# Designing a minibinder for a Bacillus minor capsid protein

Target sequence: MIKFKVKAEMKGADKKLSKYHQAAQPIFSSEVLKDSNYYAPQHTGNLIASSQRSSDFERGKLVWDTEYAQRLYYNPQYNFSKDKNPNARGLWFEAAKSSFSGRWKKTLEALKKRYI

Starting binder: QSSKYIVIIAIIVKIIYLYLTLVLFTGKDDEEEIDKFIDKVLEIAKKNKDDPDKVEEEAEKLL

Backbone model:
Amino acid sequence: MIKFKVKAEMKGADKKLSKYHQAAQPIFSSEVLKDSNYYAPQHTGNLIASSQRSSDFERGKLVWDTEYAQRLYYNPQYNFSKDKNPNARGLWFEAAKSSFSGRWKKTLEALKKRYI
Amino acid sequence: QSSKYIVIIAIIVKIIYLYLTLVLFTGKDDEEEIDKFIDKVLEIAKKNKDDPDKVEEEAEKLL
């Protein structure tokens, strides 16, 4: 709240930064969700579907809200079926970070060049 | 009525996004510090795994 009031008093630069955030925040959130779901366990697809239904991309909040999401996430030693997703595992956001965080940075670099 | 019986995982990528944006604007591209910051976000998610609103509230304090 206060941070945005201070920014609103600045000229020119605040407008470019605001347009950058308006575009980049949801793009970043959506990309991270897709990359996380690359590793998400998949049987019926309910886990992945819950994340698409319950996440708020504009506020940068990713949520998997099935009854079993927490159990699967924090027990990577489980034997995850590979039938539907050969990349299925626990800690799927952390796996995505390890595999794709460089690309996440490059996405933001491109958006910075676009709007700044 | 209560979300207490629903088990969820919440990751606040807004905070990660803002941190990466700051890194890009300042030119201080230190992969080790980026990893440490993301680990702080993940620790908040793990500590508050039963309370997604608290995950968001606590993650916002990192900025």

All structures and binding effects described here are computed rather than measured.

## Step 1: A10->E/I11->F/I16->A

With A10->E/I11->F/I16->A, the binder is predicted to fall far below the template, meaning the best design so far. Binder I11 sits in a strand, hydrogen bonding to the backbone of target L62 and touching F93, whereas F11 holds no consistent contact. In the first helix, A16 keeps target F28 but loses F93. E10 reaches target K61, but the binder repositions and its I9 loses a backbone bond to target W64. Disrupted strand pairing is a plausible cause, though no single substitution can be blamed.

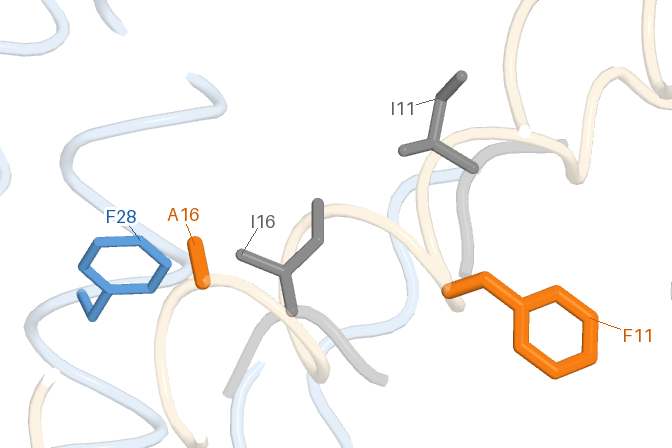
I11->F and I16->A near target F28, with the old binder overlaid on the new pose, old side chains gray, new ones orange and target residues blue. Only one of the repeated predictions is pictured each time, with dashes for its possible hydrogen bonds; the discussion ignores those that don't recur across predictions.

## Step 2: Y17->G

Modeling suggests that the binder loses affinity upon Y17->G. This tyrosine, in the first helix, lies against target Y20, H21, A24, Q25, F28 and L108 and hydrogen bonds to H21. Glycine only grazes F28 and L108. The likely cost is the lost ring surface, and glycine also tends to destabilize helices.

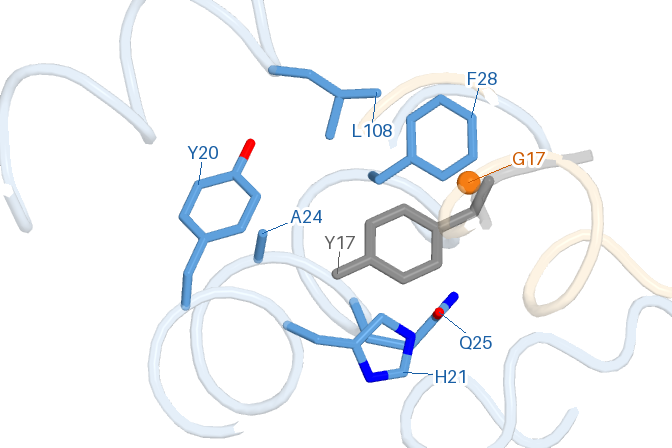
Y17->G with target Y20, H21, A24, Q25, F28 and L108.

## Step 3: L24->D

Predicted affinity after L24->D stands far below that of the template. Binder L24, further along the same helix, rests against target L108 and E109. Aspartate forms a salt bridge with target K112, but gives up L108 and puts a negative charge beside E109. The binder also moves, breaking the backbone bond between its I9 and target W64. One salt bridge apparently cannot replace the hydrophobic contact.

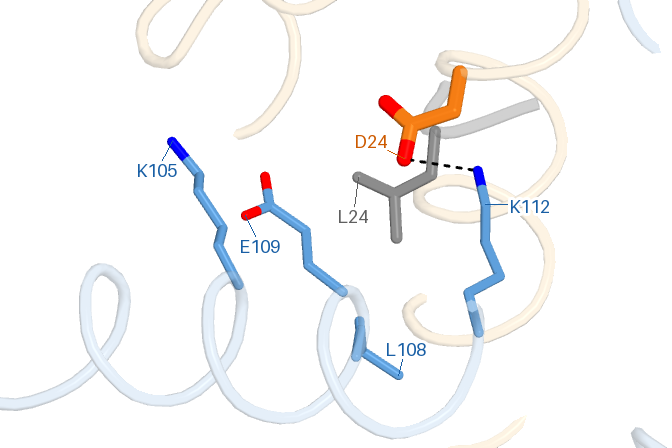
L24->D with target K105, L108, E109 and K112.

## Step 4: I6->A/I9->T/I16->Y

Placing I6->A/I9->T/I16->Y in the template shifts predicted binding unfavorably. Binder I9 pairs with the backbone of target W64 and nestles among W64, A69, Q70, Y73 and Y74. The smaller, more polar T9 touches only W64 and F93. The binder settles differently, with loop residue A6 taking over the W64 backbone bond and Y16 trading target F93 for W104. Losing the I9 contacts may matter, but the three effects cannot be separated.

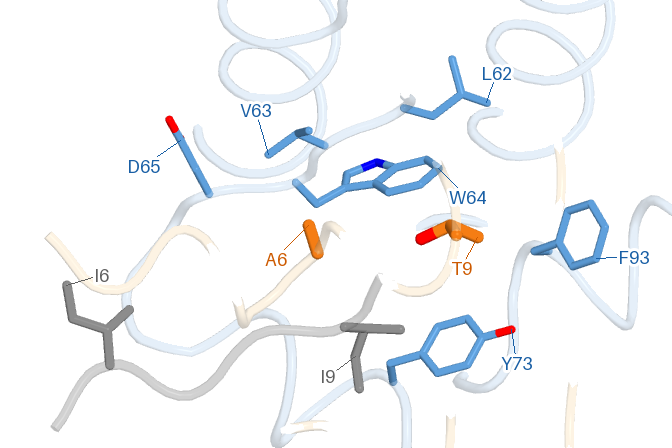
I9->T and I6->A near target W64, D65, Y73 and F93, with the old binder overlaid on the new pose.

## Step 5: I8->T

I8->T, in the loop just before the binder's strand, strengthens predicted binding. Both residues touch target D65 and hydrogen bond through their backbone to Q70, so the contacts do not explain the gain. Threonine keeps isoleucine's branched shape while adding a hydroxyl, which may suit these polar neighbors. This design becomes the template.

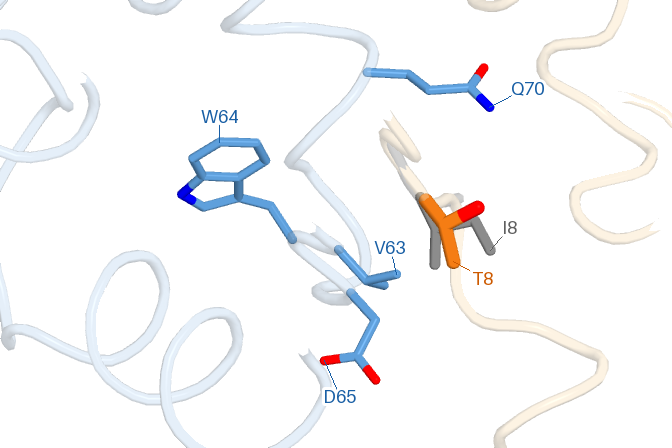
I8->T with target V63, W64, D65 and Q70.

## Step 6: K14->N

Carrying K14->N, the binder is expected to underperform the template. Binder K14, near the start of the first helix, contacts target Q25, R59 and G60. Asparagine keeps the backbone bond to G60 and adds a hydrogen bond to Q25, but no longer reaches R59. Its shorter reach or weaker helix preference could be responsible.

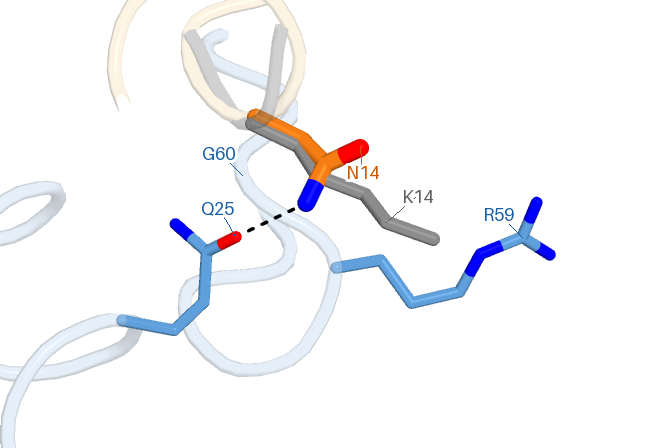
K14->N with target Q25, R59 and G60.

## Step 7: I9->L/I16->L/L24->N

In the model, the binder loses a great deal of affinity upon I9->L/I16->L/L24->N. L9 stays paired with target W64 but exchanges A69 and Q70 for W92, while L16 exchanges target F93 for W104. N24 hydrogen bonds with target K105 and K112 but leaves L108. Given step 3, position 24 is a reasonable suspect, although the two conservative swaps may contribute.

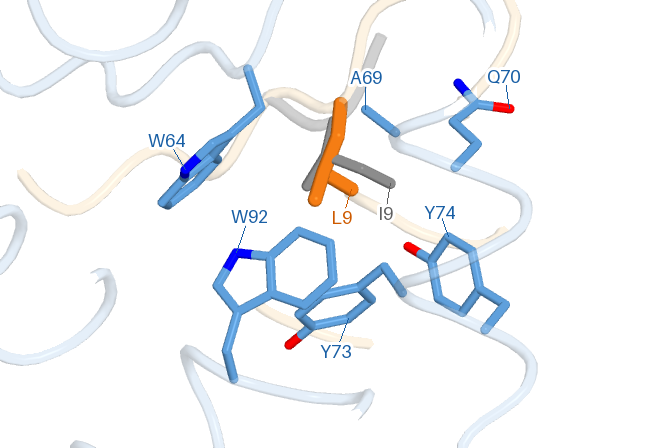
I9->L with target W64, A69, Q70, Y73, Y74 and W92.

## Step 8: Y17->F

Computed affinity after Y17->F is about level with the template's. Phenylalanine drops the hydrogen bond to target H21 but covers the same target residues as tyrosine. Read alongside Y17->G, this suggests that the ring does the work and the hydroxyl is dispensable. The template keeps Y17.

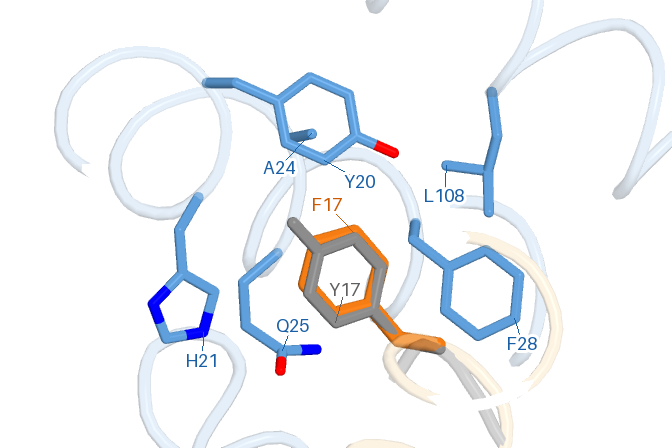
Y17->F with target Y20, H21, A24, Q25, F28 and L108.

## Step 9: T21->L

Putting T21->L into the template leaves predicted binding roughly where it was. Binder T21, in the first helix, touches and hydrogen bonds to target Y20, and leucine retains only the touch. Either the bond is worth little or the extra nonpolar surface makes up for it. The substitution is not kept.

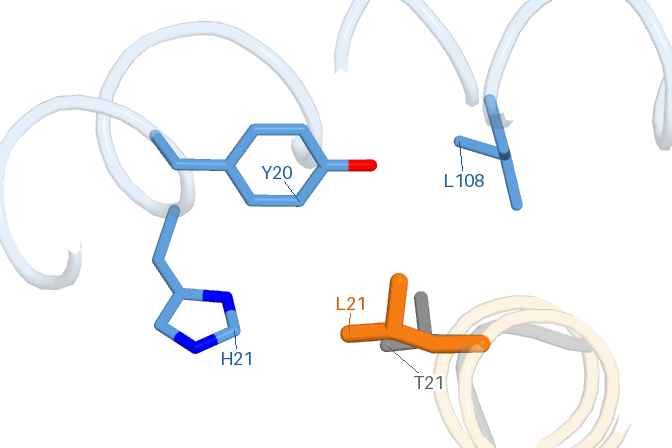
T21->L with target Y20, H21 and L108.

## Step 10: L24->G

L24->G, in the binder's first helix, sharply weakens modeled binding. Glycine abandons target L108 and E109 and merely brushes K112. No charge is introduced this time, so repulsion from E109 cannot explain every loss here. Aspartate, asparagine and glycine all give up L108 and all favor helices less than leucine does, which points to a need for a hydrophobic helix former.

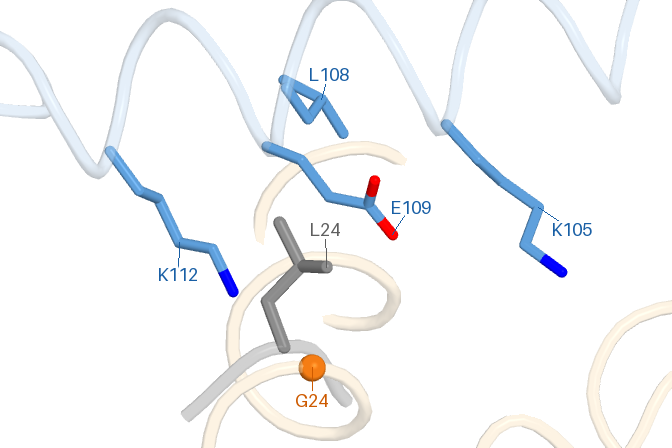
L24->G with target K105, L108, E109 and K112.

## Step 11: K14->Q/T21->N/E56->Y

With K14->Q/T21->N/E56->Y included, the binder is predicted to trail the template. Q14 keeps its bond to target G60 and adds one to the R59 backbone, but leaves Q25. N21 preserves the hydrogen bond to target Y20. In the third helix, Y56 forfeits glutamate's salt bridges to target R59 and K61. Binder T8 and I9 also lose their backbone bonds to target Q70 and W64, which may contribute, though it is unclear which substitution causes that.

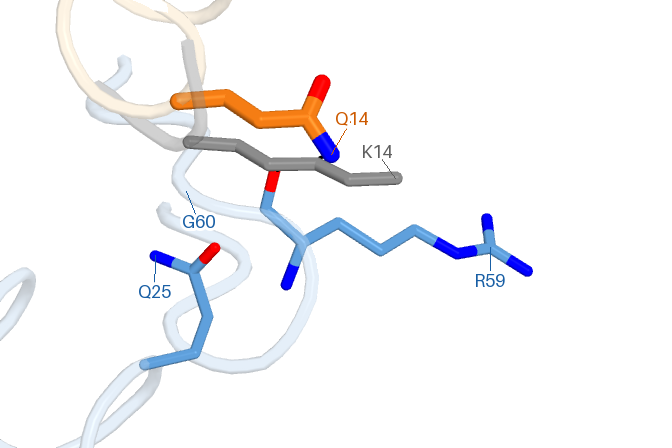
K14->Q with target Q25, R59 and G60.

## Step 12: V7->K/Y17->F/L42->A

Modeling indicates that the binder gains affinity upon V7->K/Y17->F/L42->A. Loop residue K7 still touches target Q70 but lacks valine's backbone bond to T66. F17 covers the same patch as tyrosine. In the second helix, A42 keeps contact with target F93 and E94, and nearby binder I38 now reaches F93, perhaps because alanine leaves more room.

Y17->F alone was neutral, so the gain probably involves K7, A42 or the combination, but the contacts do not settle it. All three join T8 in the new template.

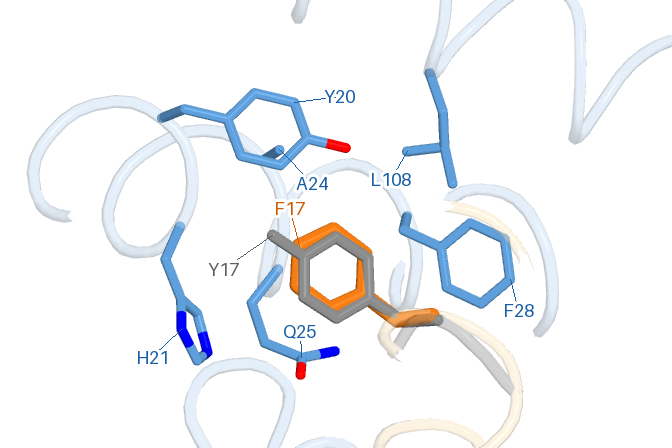
Y17->F with target Y20, H21, A24, Q25, F28 and L108.

## Step 13: K7->H/T21->N/K49->R

Predicted affinity after K7->H/T21->N/K49->R stays close to that of the template. H7 touches target E67 and forms a backbone bond with Q70, while N21 maintains the bond to target Y20. R49, in the loop after the second helix, reproduces lysine's contacts with target Q70 and Y74. These positions seem tolerant of such polar swaps, at least together, and the template is unchanged.

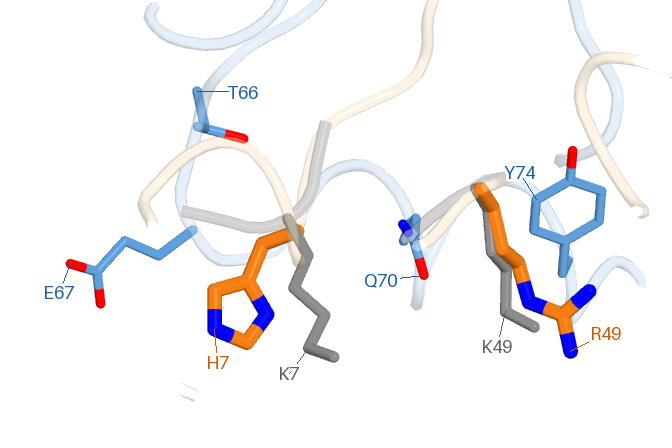
K7->H and K49->R with target T66, E67, Q70 and Y74.

## Step 14: T8->N/I16->A/K46->R

Introducing T8->N/I16->A/K46->R shifts computed binding strongly for the worse. N8 keeps target D65 and Q70 and adds V63, and R46 in the second helix meets target Y74 as lysine did. A16, however, loses hold of both target F28 and F93. That makes it the likeliest cause, since alanine is small for spanning two aromatic rings, although I16->A has only appeared alongside other substitutions.

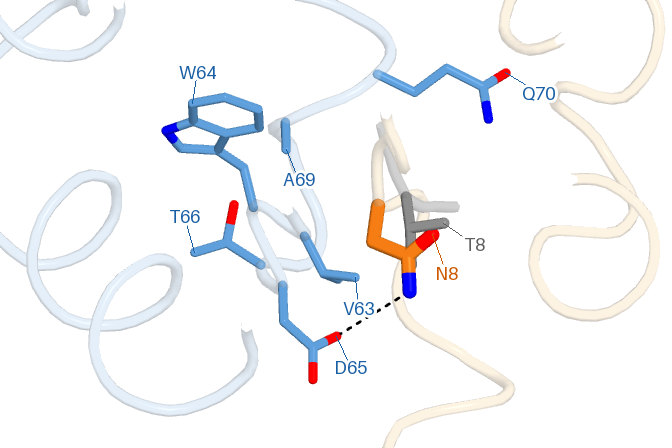
T8->N with target V63, W64, D65, T66, A69 and Q70.

## Step 15: E56->L

E56->L, in the binder's third helix, leaves predicted binding essentially as it is. The salt bridges to target R59 and K61 disappear, and leucine finds no lasting replacement. They apparently contribute little, as is common for charge pairs exposed to water, so their loss alone probably does not explain step 11. The template retains E56.

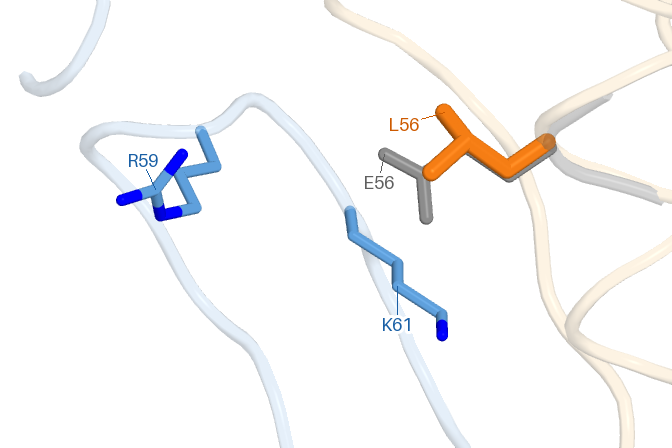
E56->L with target R59 and K61.

## Step 16: I11->Q/K14->R/E56->D

A binder with I11->Q/K14->R/E56->D is expected to bind far more weakly than the template. Q11 keeps the backbone bond to target L62 and the contact with F93. R14 keeps target G60 and adds R59, while D56 loses both salt bridges, a loss tolerated in step 15. The contacts offer no clear explanation. A polar amide against F93 may be costly, though a second arginine beside target R59 could also hurt.

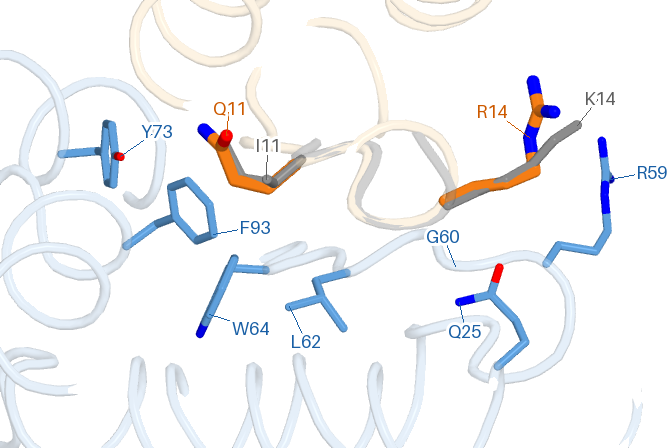
I11->Q and K14->R with target R59, G60, L62, W64 and F93.

## Step 17: I12->V

The model suggests that the binder retains its affinity upon I12->V. This strand residue leans on target K61, whereas the shorter valine only skims G60. The K61 contact seems to add little, and valine is similarly suited to a strand. I12 stays in the template.

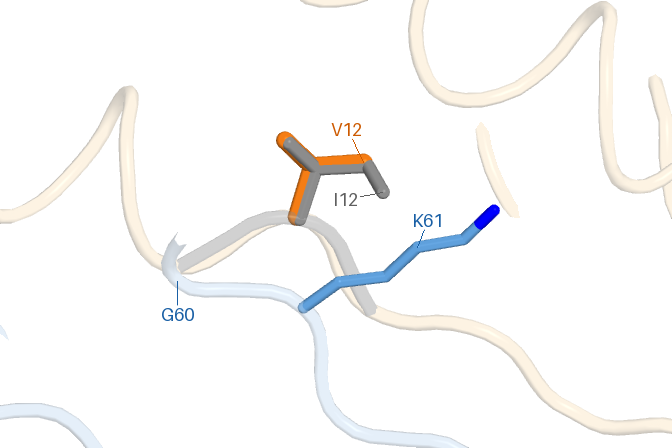
I12->V with target G60 and K61.

## The resulting design

The best design is the one from step 12, carrying V7->K/I8->T/Y17->F/L42->A. It is predicted to bind far better than the starting binder, with a confidently modeled interface.

Final sequence: QSSKYIKTIAIIVKIIFLYLTLVLFTGKDDEEEIDKFIDKVAEIAKKNKDDPDKVEEEAEKLL

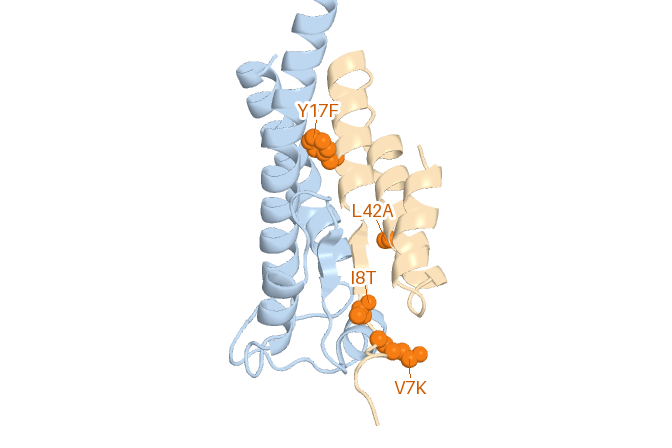
The whole final complex, with the target pale blue, the binder pale orange and the side chains that differ from the start as orange spheres.

## What this target wants from a binder

The predictions favor a hydrophobic helix face laid against the target's helices. The clearest evidence is for leucine at binder position 24, against target L108, and an aromatic ring at 17, between target Y20, F28 and L108. Tyrosine and phenylalanine serve equally there. Avoid glycine at either position, and aspartate or probably asparagine at 24.

They also favor an intact run of backbone bonds, from binder I9 to target W64, I11 to L62, and V13 and K14 to G60. Keep isoleucine at 9, 11 and 16, where it meets the target's aromatic residues. Every design that changed them is predicted to be weaker, although each carried other substitutions too. Lysine is the safest choice at 14.

Around this core, the predictions prefer threonine to isoleucine at binder position 8, beside target D65, and support K7 and A42 as introduced together with F17. Positions 12, 21 and 56 have some latitude, and probably 49 as well. Avoid trading hydrophobic contact at the core positions for an extra hydrogen bond or salt bridge, since the polar replacements tried there all come with weaker predicted binding.